# Designing an antibody Fv against a Rhodoblastus HPt domain-containing protein

The target was an HPt domain-containing protein from Rhodoblastus.

Target sequence: MSLAHDEQNRSAPSCPIDLVHLSRQTMGDRALEHEVLALFERQASHIGGKLTTLETGADHVVRADLAHKLKGSARAVGAFAVAKAAENYEHSARAGLMRAMDSRQLQEALAEALGALRELNG

Starting Fv, numbered sequentially along each chain: VH: QVQLQQSGAELVKPGASVKISCKASGYIFSFFIFNWVKQRPGKGLEWIGQIIPLFDEANYNGKFKGKATLTADKSSSTAYMQFSSLTSEDSAVYFCARDLLFDGGQLTYWGQGTTLTVSS VL: DIQMTQTTSSLSASLGDRVSISCRASQDIVDMLNWYQQKPDGTVKLLIHYADTLHSGVPSRFSGSGFGTDYSLTITNLEQEDIATYFCQQSLSYTVTFGAGTKLEIK

Computed backbone of the complex, before any changes:
């Protein structure tokens, strides 16, 4: 299947966090990098959790605002896949047109980023 | 430790413009969000807006769009708020407050406040 | 905008008392609520973030609780230094809003 083949051909260093970007923003300060990544991990876990427990439809403004926050912090640390997924999620939620794919794509991006953070801490 | 130093008190005439500064000292701040808050005597706190220097983005409370202009100078770690077309309703204490992009609206450190008096 | 309501504008209490200050949001803010203390000299400090998490350096006699639209700040073993005005603030919306404040006085 060509989709599976394409995914197998993805670069192994498809890094959910652009560490070069982060290092530039922290001027190479490793302690600051670890603090910033820990702050992002906490926020991403909290917002990700809230988004999975909220019911669809009635909470579309809340969902949009949560996604907006996540977009900003993800851009700052270099979690650009999360930032893009959060932007798409926010747009759909503000329009009241949320689809399962929007939620799935954000959850996948979050899982990859959080997984990478756990490996850096491990 | 982050400290926020605001410029001193201002006494101005109606119709004038004023620029208030807020300098973050003690460290380089790639991820700061500077928030501005108005407080009239005996009144509560009213959010004016924020500037995110990393993205060169400012966001405003609708009540202050066109009235306040928020800017920042990353090299000096200073945020600015400029008011135009001042009236007596603008007389207040103005605070800057620091947030981080990862805290999302958590105003952790506050400046000492700048008293603005608009008087004929 | 999300409106934040603190229906009690002032409280009077004795040293050692336990007091609670209420805050209601016009919509579910999913624990995105902060509490601030403003001393009489104008100094403002963060006390509580995410509804119930104590900010570093804040005495443990302060605590926060609530969910959805209804939140409370509780101060136990009230001390003289707790004379202040307490503000809640929602941090969910990009447009930050504050409650009107609750002034605490000690008899």
């Amino acid at each position: 299947m060509s989709l599976a083949h394409d995914e197998q051909n993805r670069s192994a260093p498809s890094c959910p966090i652009d560490l070069v970007h982060l290092s530039r923003q922290t001027m190479g300060d490793r302690a600051l990098e670890h603090e910033v990544l820990a702050l992002f991990e906490r926020q991403a876990s909290h917002i990700g959790g809230k988004l999975t427990t909220l019911e669809t439809g009635a909470d579309h403004v809340v969902r949009a605002d949560l996604a907006h926050k996540l977009k900003g912090s993800a851009r700052a640390v270099g979690a650009f896949a999360v930032a893009k997924a959060a932007e798409n999620y926010e747009h759909s939620a503000r329009a009241g047109l949320m689809r399962a794919m929007d939620s799935r794509q954000l959850q996948e991006a979050l899982a990859e980023a959080l997984g990478a953070l756990r490996e850096l801490n491990g | 430790q982050v400290q926020l130093q605001q410029s001193g008190a201002e006494l101005v005439k109606p119709g004038a413009s004023v620029k208030i500064s807020c300098k973050a000292s003690g460290y380089i701040f790639s991820f700061f969000i500077f928030n501005w808050v108005k407080q009239r005597p005996g009144k509560g706190l009213e959010w004016i807006g924020q500037i995110i220097p990393l993205f060169d983005e400012a966001n405003y409370n609708g009540k202050f769009k066109g009235k306040a202009t928020l800017t920042a100078d990353k090299s000096s770690s200073t945020a600015y708020m400029q008011f135009s077309s001042l009236t007596s309703e603008d007389s207040a204490v103005y605070f800057c407050a620091r947030d981080l992009l990862f805290d999302g609206g958590q105003l952790t450190y506050w400046g000492q406040g700048t008293t603005l008096t608009v008087s004929s | 905008d999300i409106q934040m309501t603190q229906t009690t504008s002032s409280l009077s209490a004795s040293l050692g008392d336990r007091v609670s200050i209420s805050c209601r949001a016009s919509q579910d803010i999913v624990d995105m609520l902060n509490w601030y203390q403003q001393k009489p000299d104008g100094t403002v400090k963060l006390l509580i973030h995410y509804a119930d998490t104590l900010h570093s350096g804040v005495p443990s006699r302060f605590s926060g609780s609530g969910f959805g639209t209804d939140y409370s700040l509780t101060i136990t073993n009230l001390e003289q230094e707790d004379i202040a005005t307490y503000f809640c603030q929602q941090s969910l919306s990009y447009t930050v809003t504050f409650g009107a404040g609750t002034k605490l006085e000690i008899k």

Every structure and binding effect here was predicted by computation, and none was measured.

## Phenylalanine in place of heavy-chain Tyr27, glutamate in place of light-chain Val30

Tyr27, in CDR-H1, grazed the target's Asp29, while Val30, in CDR-L1, packed against its Lys50, Val62 and Leu66. Computationally, this mutant bound unfavorably compared with the starting design. Phe27 made no steady contact, and Glu30 lay against target Leu54 and Val62. A charge probably suited that greasy patch poorly, though either replacement could have been responsible.

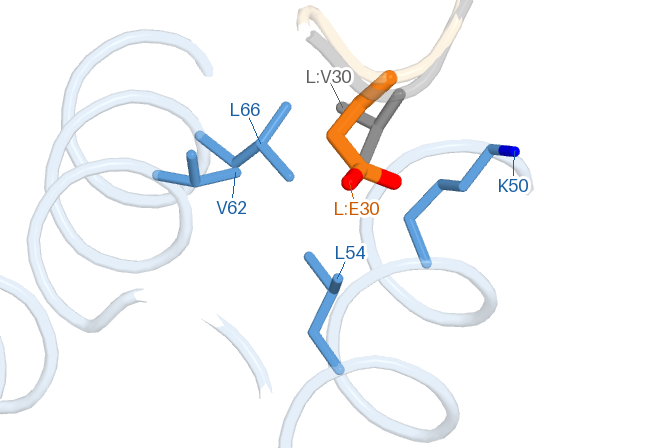
Glutamate in place of light-chain Val30 near target Lys50, Leu54, Val62 and Leu66, with the old side chain gray, the new one orange and target residues blue. In every panel, a dashed line is a polar contact in that particular model; only those that persist from model to model count as bonds in the text.

## Glutamate in place of light-chain Asp31, threonine in place of light-chain Ser93

Asp31 formed a salt bridge with target Lys50, and Ser93, in CDR-L3, brushed target Asp65. The mutant's affinity was estimated to be lower than that of the starting design, still the best so far. Both contacts survived, so they offered no explanation.

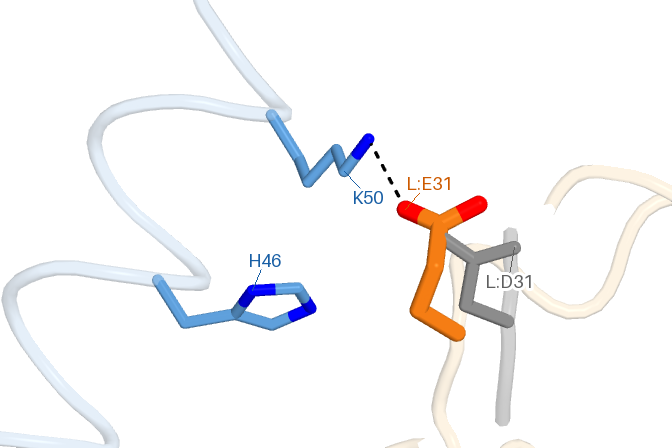
Glutamate in place of light-chain Asp31, with target His46 and Lys50.

## Tyrosine in place of heavy-chain Phe55, serine in place of light-chain Tyr94

Phe55, in CDR-H2, rested on the target's Arg75 and Ala76, and Tyr94 on its His68. These replacements yielded a binder predicted to grip about as firmly as the starting design, which stayed in place. Tyr55 only skimmed Ala76, Ser94 had no steady partner, and heavy-chain Glu57 lost its salt bridge to target Arg75. Apparently these contacts were dispensable.

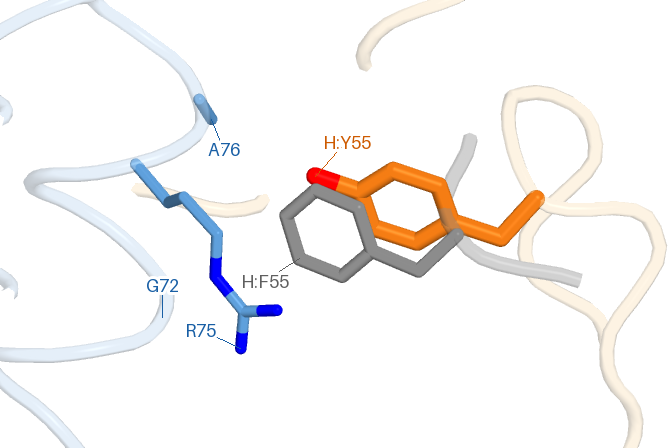
Tyrosine in place of heavy-chain Phe55, with target Gly72, Arg75 and Ala76.

## Asparagine in place of heavy-chain Leu100, threonine in place of light-chain Ser93

Leu100, in CDR-H3, just reached the target's Leu39, as Ser93 did its Asp65. Computationally, this binder compared unfavorably with the starting design. Asn100 made no steady contact and Thr93 remained peripheral, while light-chain Val30 slipped off target Leu66 and light-chain Leu92 off Asp65. Two weaker mutants now shared Thr93, which cast suspicion on it without isolating it.

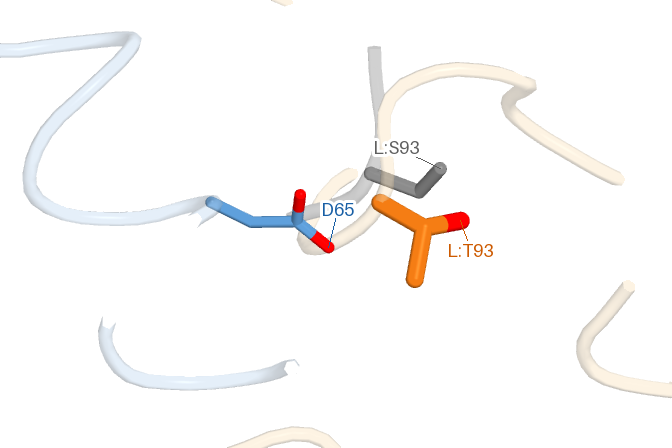
Threonine in place of light-chain Ser93, with target Asp65.

## Isoleucine in place of heavy-chain Leu101, glycine in place of light-chain Ser91

Leu101 packed on target Ala76, and the backbone of Ser91 hydrogen-bonded to target Lys69. This mutant's affinity was estimated to be higher than that of the starting design, and it became the best design so far. Ile101 covered target Gly72 as well as Ala76, and Gly91 kept the bond, which needs no side chain. Isoleucine may have fitted snugly over those small helix residues, but glycine could equally have supplied the gain.

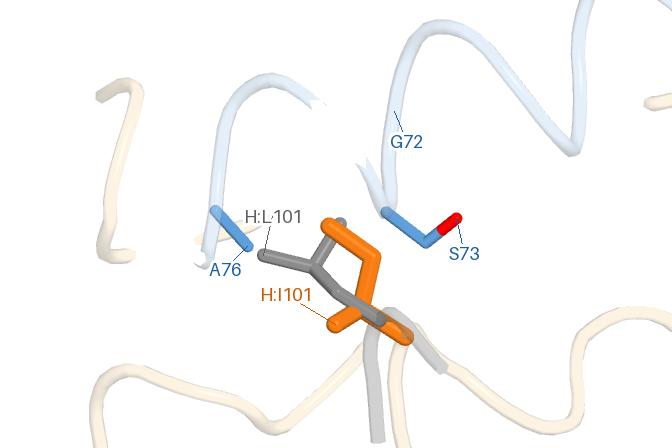
Isoleucine in place of heavy-chain Leu101, with target Gly72, Ser73 and Ala76.

## Valine in place of heavy-chain Leu54, asparagine in place of heavy-chain Leu100

Leu54 lay against the target's Gln25 and Ala76, while Leu100 grazed its Leu39. The pair yielded a binder predicted to grip more firmly than the best design so far, and both were carried forward. Val54 kept only Gln25, Asn100 still grazed Leu39, and heavy-chain Gly104 regained a backbone hydrogen bond to target Lys69. Smaller or more polar side chains may have let the loops settle. Asparagine had also appeared in a weaker mutant, so its own contribution was uncertain.

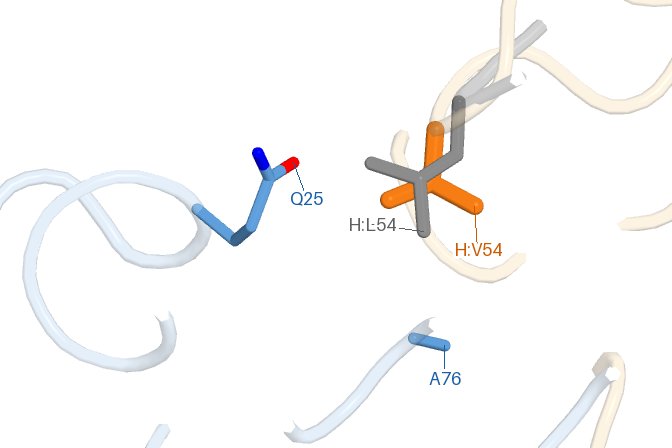
Valine in place of heavy-chain Leu54, with target Gln25 and Ala76.

## Histidines in place of light-chain Leu92 and Tyr94

Leu92 sat on the target's Val62, Asp65 and Leu66, and Tyr94 on its His68. Computationally, the double-histidine mutant bound unfavorably compared with the best design so far. His92 kept the same neighbors, but His94 hardly reached His68, and light-chain Val30 lost target Val62. A polar ring was plausibly a poorer partner than leucine for that largely hydrophobic surface.

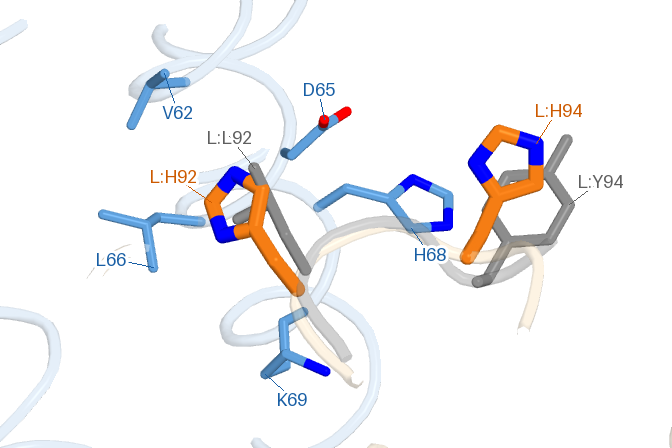
Histidines in place of light-chain Leu92 and Tyr94, with target Val62, Asp65, Leu66, His68 and Lys69.

## Asparagine in place of heavy-chain Asp103, threonine in place of heavy-chain Gly105

These CDR-H3 residues lightly touched target Gln43 and Lys69, respectively. The mutant's affinity was estimated to be close to that of the best design so far, and it was not adopted. Asn103 had no steady partner, Thr105 still skimmed Lys69, and heavy-chain Gly104 lost its bond to that lysine. Both positions seemed peripheral enough to tolerate change.

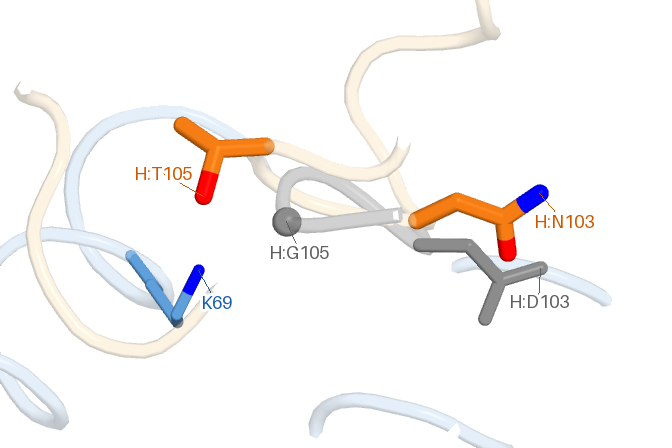
Asparagine and threonine in place of heavy-chain Asp103 and Gly105, with target Lys69.

## Serine in place of heavy-chain Phe102, tryptophan in place of light-chain Tyr94

Phe102 nestled among the target's Val36, Leu39, Phe40, Ser73 and Val77, with its backbone hydrogen-bonded to Gln43. Tyr94 leaned on target His68. The replacements yielded a binder predicted to grip less firmly than the best design so far. Trp94 still met His68, but Ser102 retained only Leu39. Emptying this hydrophobic pocket probably cost more than was recovered by new polar contacts, including a salt bridge from heavy-chain Asp103 to target Arg42.

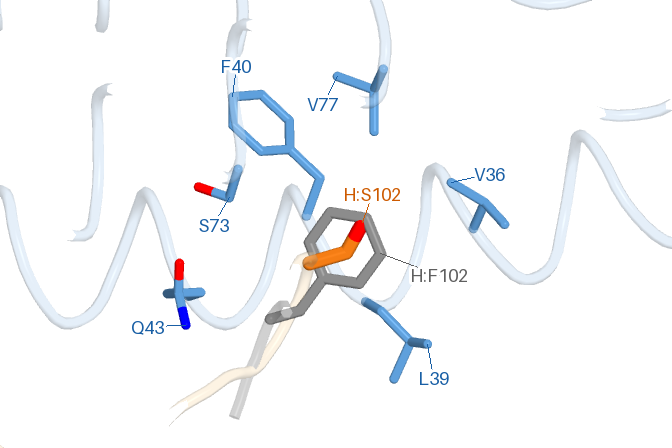
Serine in place of heavy-chain Phe102, with target Val36, Leu39, Phe40, Gln43, Ser73 and Val77.

## Glutamine in place of heavy-chain Asn100, threonine in place of heavy-chain Gly104

Asn100 brushed target Leu39, and the Gly104 backbone bonded to target Lys69. Computationally, this mutant bound far less favorably than the best design so far. Gln100 packed on Leu39, while Thr104 lost the bond and grazed target Gln43. Heavy-chain Tyr27, Val54 and Phe55 each lost a contact, although others formed. The bond had vanished before without such a penalty, so added bulk or the loss of glycine's flexibility may instead have reshaped CDR-H3.

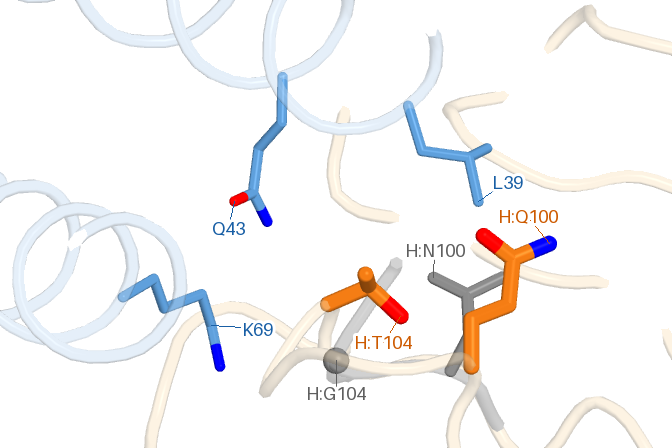
Glutamine and threonine in place of heavy-chain Asn100 and Gly104, with target Leu39, Gln43 and Lys69.

## Leucine in place of heavy-chain Ile28, tyrosine in place of light-chain Met32

Ile28 packed against the target's Leu32, and Met32 against its Leu66 and Lys69. This mutant's affinity was estimated to be higher than that of the best design so far, and both replacements were kept. The packing survived, Tyr32 added a hydrogen bond to target His46, and light-chain Tyr50, in CDR-L2, gained bonds to target His46 and Lys50. Tyrosine's combination of ring and hydroxyl plausibly suited this mixed surface, though Leu28 may also have helped.

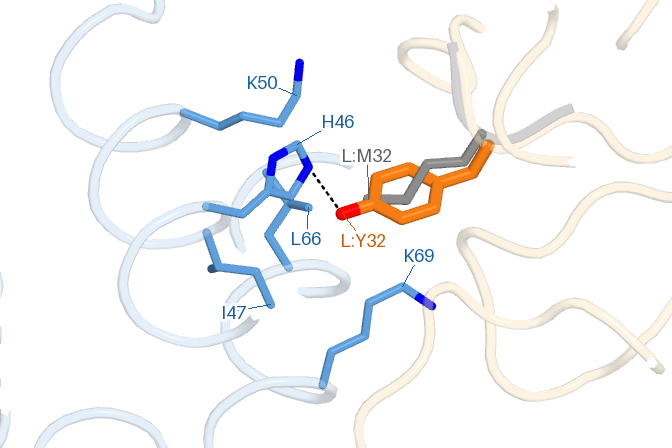
Tyrosine in place of light-chain Met32, with target His46, Ile47, Lys50, Leu66 and Lys69.

## Leucine in place of heavy-chain Tyr27, tyrosine in place of heavy-chain Asp103

By now Tyr27 lay against target Leu32 and Glu35, hydrogen-bonding to the latter, while Asp103 skimmed target Gln43. The pair yielded a binder predicted to grip just as firmly as the best design so far, and was set aside. Leu27 kept only Leu32, and Tyr103 packed on target Leu39. Either the Glu35 bond mattered little or the new packing offset its loss.

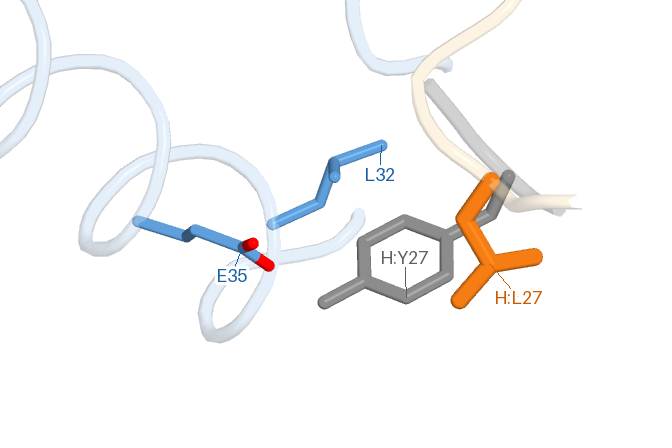
Leucine in place of heavy-chain Tyr27, with target Leu32 and Glu35.

## Lysine in place of heavy-chain Tyr27, asparagine in place of light-chain Tyr32

Tyr27 engaged the target's Leu32 and Glu35, and Tyr32 its His46, Leu66 and Lys69. Computationally, this mutant bound comparably to the best design so far, which was retained. Lys27 packed on Leu32 and formed a salt bridge with target Asp29, whereas Asn32 only brushed Lys69. The charge pair may have compensated, or Tyr32 may have mattered less than its contacts suggested.

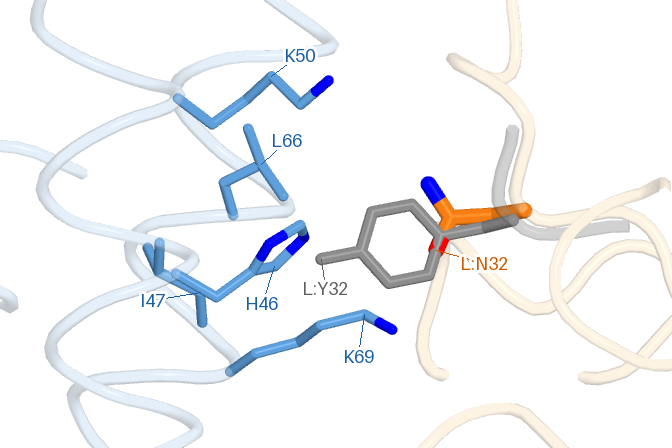
Asparagine in place of light-chain Tyr32, with target His46, Ile47, Lys50, Leu66 and Lys69.

## Leucine in place of heavy-chain Ile101, aspartate in place of light-chain Tyr94

Ile101 covered the target's Gly72, Ser73 and Ala76, and Tyr94 rested on its His68. The mutant's affinity was estimated to be close to that of the best design so far, and neither replacement was kept. Leu101 touched that helix only loosely, while Asp94 hydrogen-bonded to His68. The new bond may have balanced looser packing, or isoleucine's advantage may have been small.

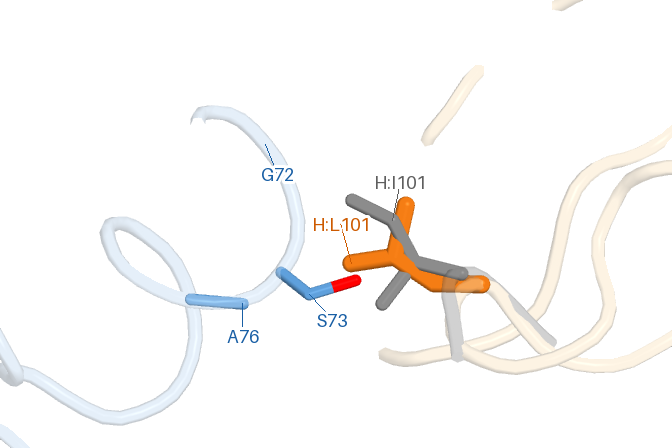
Leucine in place of heavy-chain Ile101, with target Gly72, Ser73 and Ala76.

## Tyrosine in place of heavy-chain Phe102, aspartate in place of light-chain Ser93

Phe102 filled the target's hydrophobic pocket, and Ser93 grazed its Asp65. These replacements yielded a binder predicted to grip less firmly than the best design so far. Tyr102 stayed in the pocket and hydrogen-bonded to the backbone of target Ser73 and Val77, while Asp93 pressed against Asp65. Repulsion between the aspartates was a likely cost, and burying a hydroxyl may have been another.

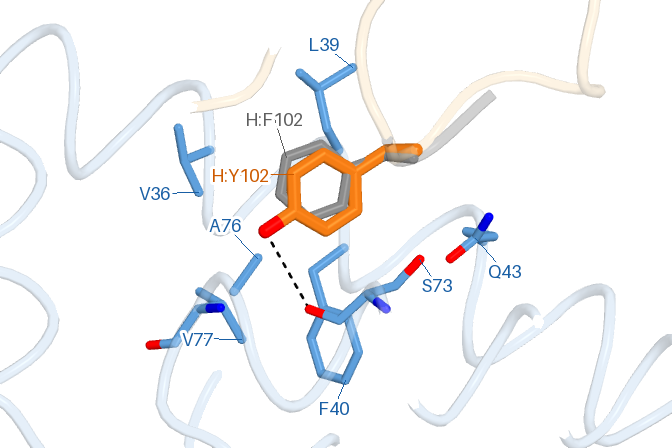
Tyrosine in place of heavy-chain Phe102, with target Val36, Leu39, Phe40, Gln43, Ser73, Ala76 and Val77.

## Glycine in place of light-chain Val30, leucine in place of light-chain Tyr32

Val30 packed on the target's Lys50 and Val62, and Tyr32 engaged its His46, Leu66 and Lys69. Computationally, this mutant bound unfavorably compared with the best design so far. Gly30 made no steady contact, Leu32 made only glancing ones, and light-chain Tyr50 lost its hold on target His46 and Lys50. Since asparagine had been tolerated at position 32, removing valine was a plausible cause, though it was never tested alone.

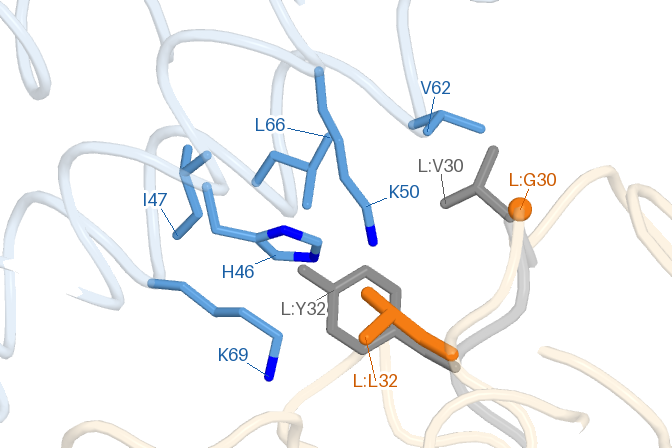
Glycine and leucine in place of light-chain Val30 and Tyr32, with target His46, Ile47, Lys50, Val62, Leu66 and Lys69.

## The overall best design

The best design carried heavy-chain Leu28, Val54, Asn100 and Ile101 with light-chain Tyr32 and Gly91. It was predicted to bind far better than the start, with a confidently modelled interface.

Its sequence: VH: QVQLQQSGAELVKPGASVKISCKASGYLFSFFIFNWVKQRPGKGLEWIGQIIPVFDEANYNGKFKGKATLTADKSSSTAYMQFSSLTSEDSAVYFCARDNIFDGGQLTYWGQGTTLTVSS VL: DIQMTQTTSSLSASLGDRVSISCRASQDIVDYLNWYQQKPDGTVKLLIHYADTLHSGVPSRFSGSGFGTDYSLTITNLEQEDIATYFCQQGLSYTVTFGAGTKLEIK

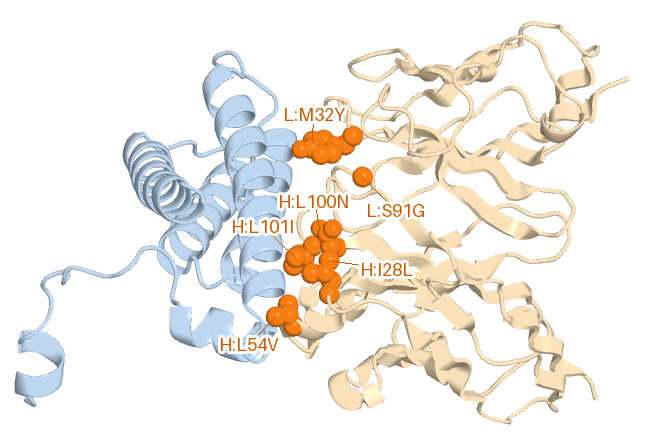
The whole final complex, with the target pale blue, the binder pale orange and side chains that differ from the start as orange spheres.

## What this target wanted from a binder

The predictions favored hydrophobic side chains on the target's helices, though paired replacements left individual credit uncertain. Heavy-chain Phe102 filled the pocket lined by target Val36, Leu39, Phe40 and Val77, with an aliphatic residue at 101 over target Ala76 and heavy-chain Phe31 spanning target Gln25, Thr26, Val36 and Ala76. Light-chain Val30 and Leu92 covered the patch around target Val62 and Leu66.

Around these, the favored design placed light-chain tyrosines 32 and 50 toward target His46, and offered target Lys69 a backbone hydrogen bond from light-chain Gly91. Heavy-chain positions 27 and 103 and light-chain position 94 accepted varied chemistry.

The predictions argued against small or polar residues at heavy-chain 102 and light-chain 30 and 92, against aspartate or threonine at light-chain 93 beside target Asp65, and most strongly against enlarging heavy-chain Asn100 and Gly104 together.